Designing a minibinder against a bacterial DUF2017 family protein

The surface covered by the binder is mostly helical, with a row of hydrophobic side chains bordered by charged ones and a short stretch of strand and loop at one end. It belongs to a bacterial DUF2017 family protein, possibly just one domain of it. The binder has 63 residues in three helices. All structures here are predictions, and every outcome comes from scoring those modelled interfaces, not from measurement.

Target sequence: MFIAVRRRDNEDFVLEMSPPLFQFLHLLPDRLREVLDSPDFTSRALQRLFPPAYSDPDRETEYRQLIAGDLLAQRMAKIEAFEQILARGEIAELGARIVVPASQFDATLSFLNDLRVVLAEELEIEDEDWEARLQPNDPRADQILMLHLLGSLEQGLLEATGMVDFEIDPDDVSR

Starting binder: MIDLREETELSKRLIEEYRRFLETGDSDELEEFLDYVEEEVPDDPDFRFLVRFFRRMIERYRR

Backbone model:
Amino acid sequence: MFIAVRRRDNEDFVLEMSPPLFQFLHLLPDRLREVLDSPDFTSRALQRLFPPAYSDPDRETEYRQLIAGDLLAQRMAKIEAFEQILARGEIAELGARIVVPASQFDATLSFLNDLRVVLAEELEIEDEDWEARLQPNDPRADQILMLHLLGSLEQGLLEATGMVDFEIDPDDVSR
Amino acid sequence: MIDLREETELSKRLIEEYRRFLETGDSDELEEFLDYVEEEVPDDPDFRFLVRFFRRMIERYRR
């Protein structure tokens, strides 16, 4: 399943996808917001997003109280930016189309990466061989597919910048 | 095979039903609609992905 990414002359990114994939993207902000709204920072996903600065629990608590508002606000701003990108999406001739402004490229990649970190923690990936042990009916198959979708989005955005040497140009329609 | 407008309406309805499920905890309408979508677009890989995803979320959320 494909999300095509190309870069405009004004350096904005155009993403084209099927309507069901477009609507599915609307759940991604909800998913990350759900984790960030958790009152329990002891979860492994939250610890990956907000690594401890101190081993002493009293110092770590004090540190988090001082900076946690800023860190949370930065992540919420990325979520809101992505939601606005989706809200401007349109049904075009070939499917759904969204535009990622060049000014929001870094925030978009950061949002996708934060969500991938959360999903990887929920999958409890423990060693290098985890994919080789997957069975066709693995109950986690849907999170794995979401992880692959997010990776494909990130890769497509990076390829459209020309920063990745090995990938197929999204503008190449021969595929 | 359904056209682009129908695909859009089906996919919007899926998200609406999922959000309703999250708010109410009642999966009956979502499960019924997932069966409908599988019947209407059985060979579409993207709808198949969504149906599988939502069925797994229903199972996970019940725990």

Initially, the binder's first helix runs past target Ile91, Pro19, Gln23 and Leu27, while its third covers target Pro20, Phe24, Leu145 and Met146. Each variant is built on and compared with the template, meaning the best design so far.

R60F ranks far lower than the starting design. Binder Arg60, on the third helix, sits near target Arg31, so removing its positive charge looks reasonable. Yet with phenylalanine the complex has no reliable predicted arrangement. A rigid aromatic ring may suit this polar edge poorly.

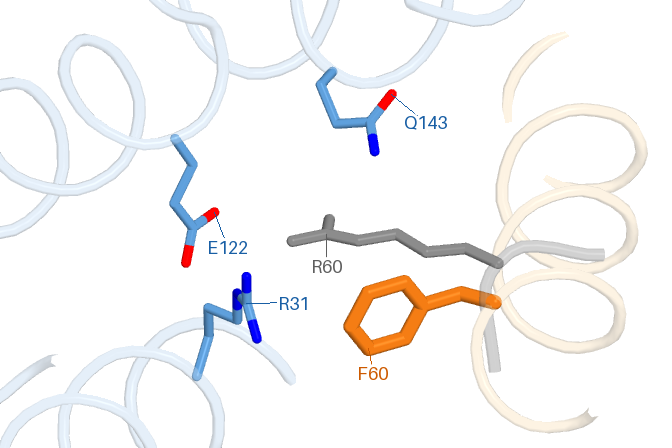
R60F beside target Arg31, Glu122 and Gln143, with the old side chain gray, the new one orange and target residues blue. The close-ups each come from a single predicted structure, whose polar contacts are dashed; the discussion ignores those that don't recur across predictions.

I15V together with V51I is predicted to boost binding. On the binder's first helix, Val15 touches target Gln23 and Leu27 just as isoleucine did, while position 51 on the third makes no consistent target contact either way. The contacts don't explain the gain, and neither replacement can be credited alone. Both enter the template.

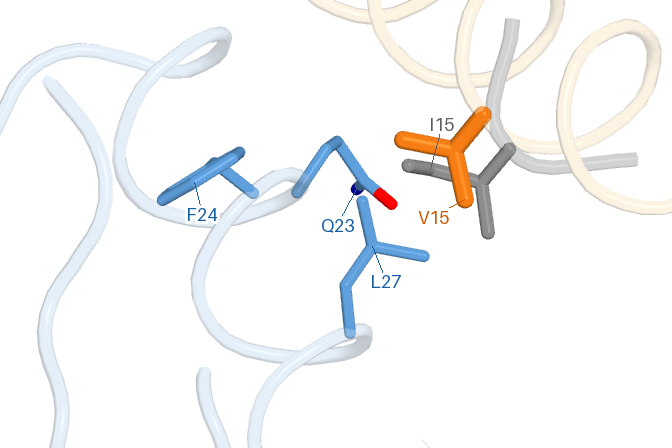
I15V with target Gln23, Phe24 and Leu27.

Combining L4V and S11D is expected to hurt badly. Binder Leu4 rests against target Pro19, Ile91, Glu93 and Gly95, and Ser11 against Pro20 and Gln23, but the variant cannot be placed with confidence. Valine shortens a hydrophobic contact and aspartate puts a charge into the interface; either could be responsible.

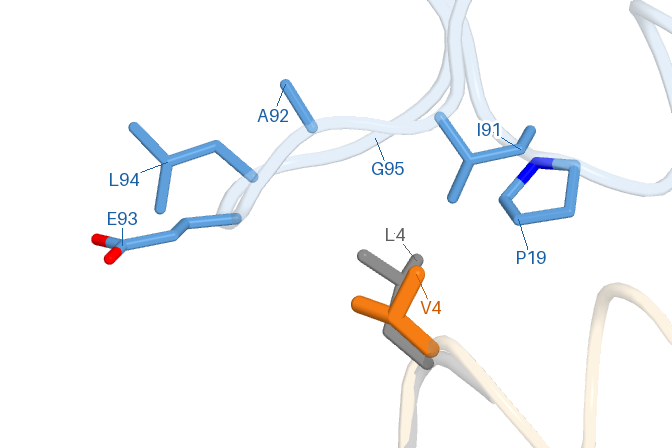
L4V overlaid on the template's pose, near target Pro19, Ile91, Glu93 and Gly95.

K12E is inferior by the score. Binder position 12 lies against target Gln23 with either side chain, so the contacts offer no explanation. The target is acidic overall, which might make the charge reversal unfavorable.

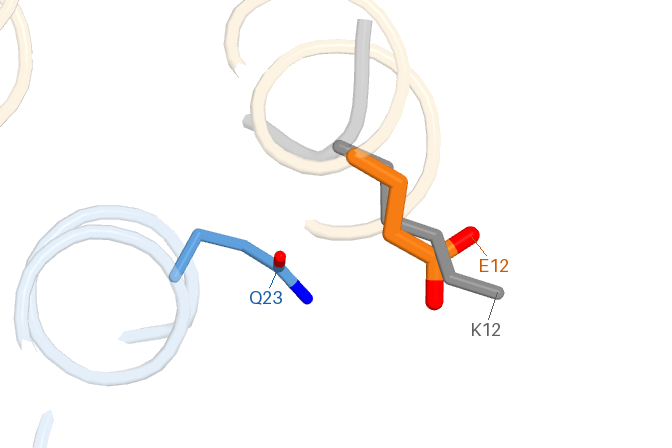
K12E next to target Gln23.

With Y18F, the design ranks lower. Both rings pack against target Leu27 from the binder's first helix, and the only chemical difference is the hydroxyl. It may suit a partly exposed position, though no hydrogen bond to the target accounts for the preference.

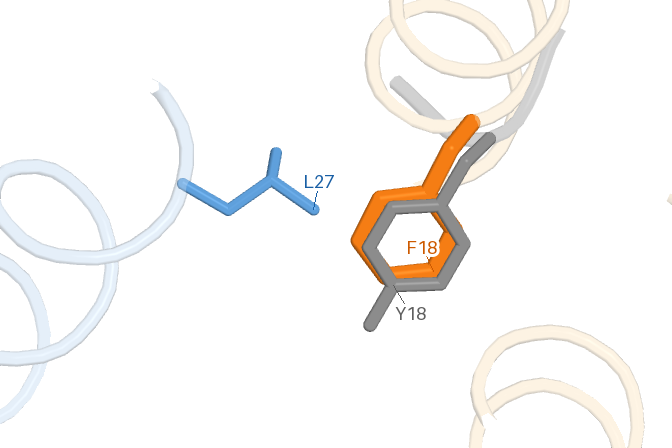
Y18F next to target Leu27.

The pair T8Q and Y18R is predicted to diminish binding sharply, and no dependable binding mode emerges. Binder Thr8 had touched target Ile91, and Tyr18 had covered Leu27. Long polar side chains are plausibly poor partners for these hydrophobic residues, but their effects cannot be separated.

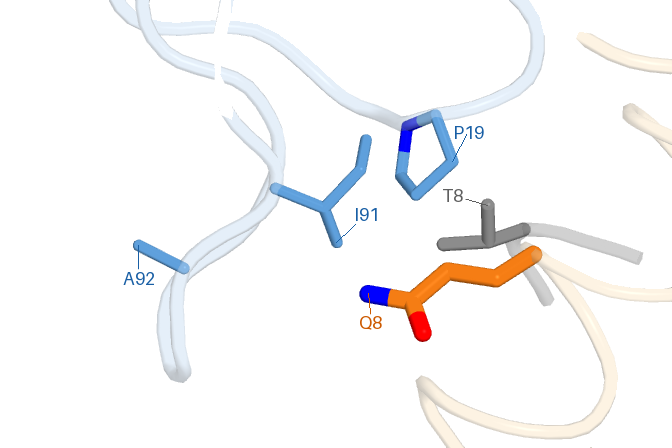
T8Q near target Pro19, Ile91 and Ala92.

F54L is superior by the score. Binder Phe54, on the third helix, packed against target Leu27, which the leucine only grazes. Neighboring binder Phe53 now reaches Leu27, while Leu4 loses its contact with target Glu93. The smaller side chain may let Phe53 settle better on the hydrophobic patch. The template now carries I15V, V51I and F54L.

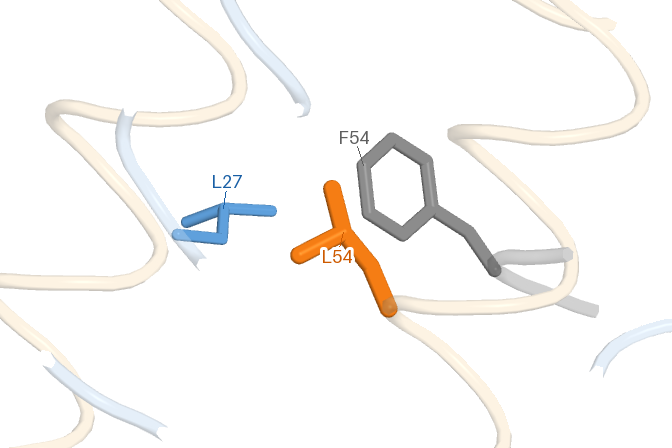
F54L beside target Leu27.

F49Y is expected to hurt. In the template, binder Phe49 nestles among target Met1, Phe24, Leu145 and Met146. Tyrosine keeps the first three but loses Met146, suggesting that a hydroxyl fits poorly in this nonpolar pocket. Binder Arg56 also leaves target Gln143. New contacts with target Asp142, from binder Phe53, Arg56 and a salt bridge by Arg60, do not compensate.

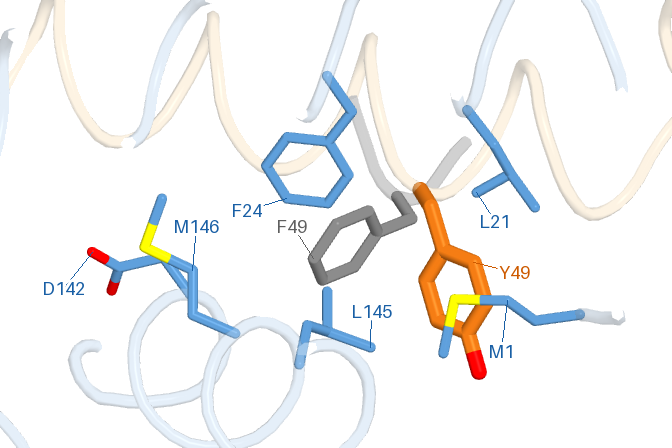
F49Y among target Met1, Phe24, Leu145 and Met146.

E39K leaves the ranking about where it was. This position on the binder's second helix has no lasting contact with the target as either residue. Binder Arg56 gains a salt bridge to target Asp142 without evident benefit, and the template is kept.

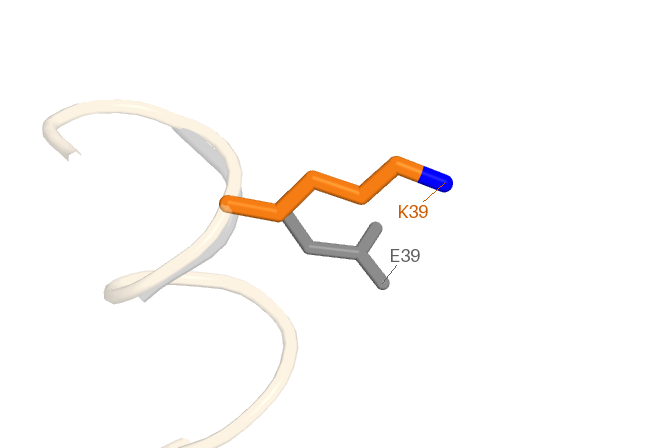
E39K, with no target residue close enough to draw.

For F53P, the prediction is a large loss of binding. Binder Phe53 covers target Phe24 and Leu27, whereas the proline variant finds no convincing position on the target. Proline removes the aromatic ring and lacks the backbone hydrogen needed within a helix, so both packing and helix shape probably suffer.

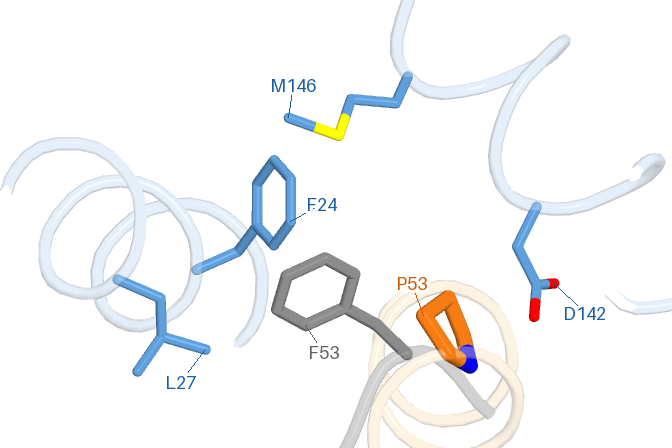
F53P overlaid on the template's pose, near target Phe24, Leu27, Asp142 and Met146.

M1S with T8V is about level with the template by the score. The binder's first residue has no regular target contact before or after. Val8 keeps threonine's contact with target Ile91 and adds Pro19, a sensible nonpolar match, but the pair brings no net gain and is not kept.

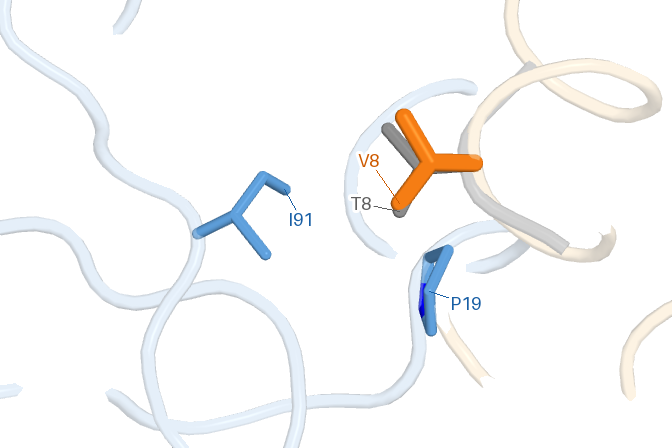
T8V beside target Pro19 and Ile91.

R60M is expected to make little difference. Methionine packs against target Arg31 where binder Arg60 had presented a like charge, and binder Met57 also reaches Arg31. That repulsion therefore seems to cost little. The earlier phenylalanine result may reflect ring shape more than lost charge, although the template then was different. Arg60 stays.

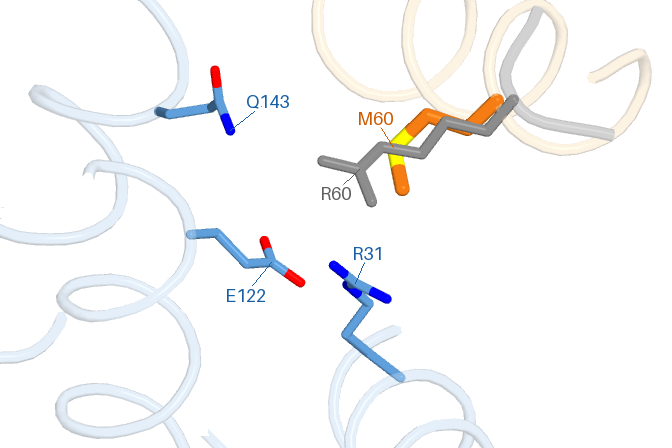
R60M near target Arg31, Glu122 and Gln143.

Pairing T8V with R48Q gives essentially the same rank as the template. Binder Val8 again adds target Pro19 to its Ile91 contact, while position 48 on the third helix has no stable target contact as arginine or glutamine. Valine looks tolerated at position 8, but neither replacement is carried forward.

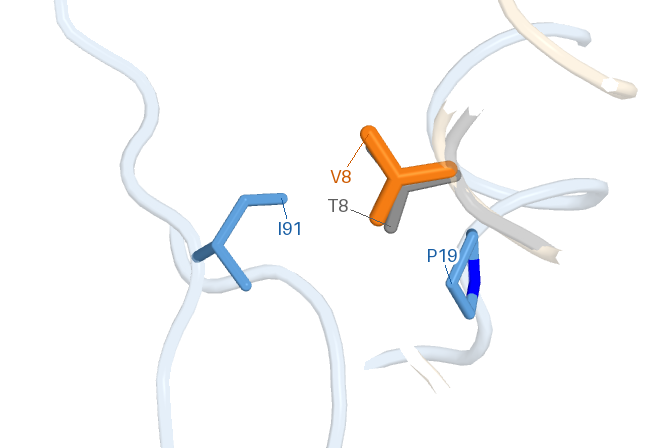
T8V with target Pro19 and Ile91.

F47L plus F49I is far inferior by the score. Binder Leu47 still touches target Pro20, but Ile49 keeps only Leu145, losing Met1, Phe24 and Met146. The first helix's contacts shift too: binder Leu4 loses target Ile91, Glu7 moves from Pro19 to Pro20, and Thr8 picks up Pro19. An underfilled pocket at position 49 is a likely cause, though F47L may contribute.

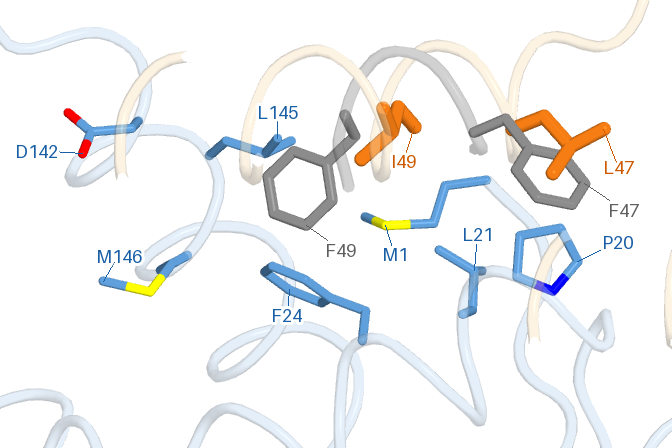
F47L and F49I with target Met1, Pro20, Phe24, Leu145 and Met146.

L4F alongside K12M is predicted to diminish binding. Binder Phe4 retains leucine's contacts with target Pro19, Ile91 and Gly95 and adds Ala92 and Glu93. Met12 only brushes target Gln23 and Ile91, where lysine lay against Gln23, and binder Met57 gains target Arg31. The wider contact does not pay off, perhaps because of the ring's bulk or the loss of lysine.

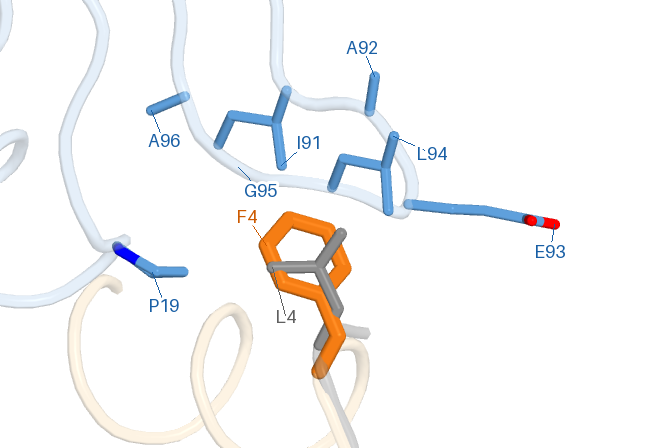
L4F near target Pro19, Ile91, Ala92, Glu93 and Gly95.

R19L combined with F49M ranks much lower, with the binder's placement left uncertain. Binder Arg19, on the first helix, had formed a salt bridge with target Asp30 and a hydrogen bond to the backbone of His26, and leucine's side chain can do neither. Methionine meanwhile replaces the pocket-filling ring of binder Phe49. Either loss, or both, could explain the result.

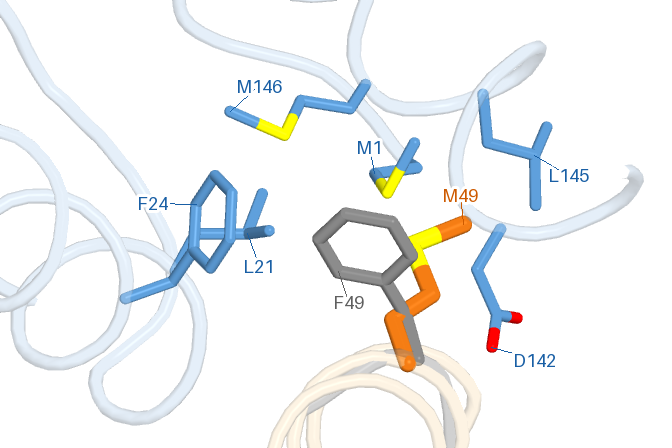
F49M overlaid on the template's pose, among target Met1, Phe24, Leu145 and Met146.

The best design is thus the template carrying I15V, V51I and F54L. It ranks far higher than the start, and its interface is predicted with confidence.

Final binder: MIDLREETELSKRLVEEYRRFLETGDSDELEEFLDYVEEEVPDDPDFRFLIRFLRRMIERYRR

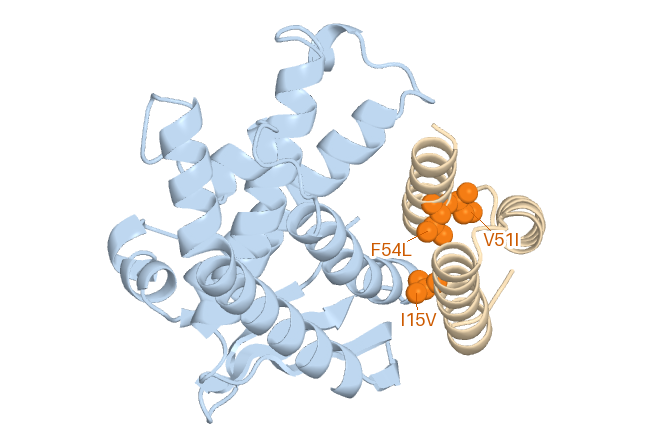
The final complex, with the target pale blue, the binder pale orange and the side chains that differ from the start as orange spheres.

Against this target, the predictions favor a hydrophobic center on the binder's third helix: Phe49 in the pocket of target Met1, Phe24, Leu145 and Met146, Phe53 across Phe24 and Leu27, and the smaller leucine at 54. Binder Phe47 and Leu50 cover target Pro20. On the first helix, they favor lysine over glutamate at 12, tyrosine over phenylalanine at 18, and Val15 when accompanied by Ile51. Leu4, Ser11 and Arg19 are sensible to keep, although they were only replaced in pairs, and position 8 appears to accept threonine or valine.

The modelled polar links are binder Arg19 to target Asp30 and His26, Asp46 to Ser18, and Arg52 to Asp142, the latter two untested by replacement. The predictions argue against a hydroxyl at binder position 49, proline at 53 and phenylalanine at 60, and against assuming that an extra contact or salt bridge makes a better design.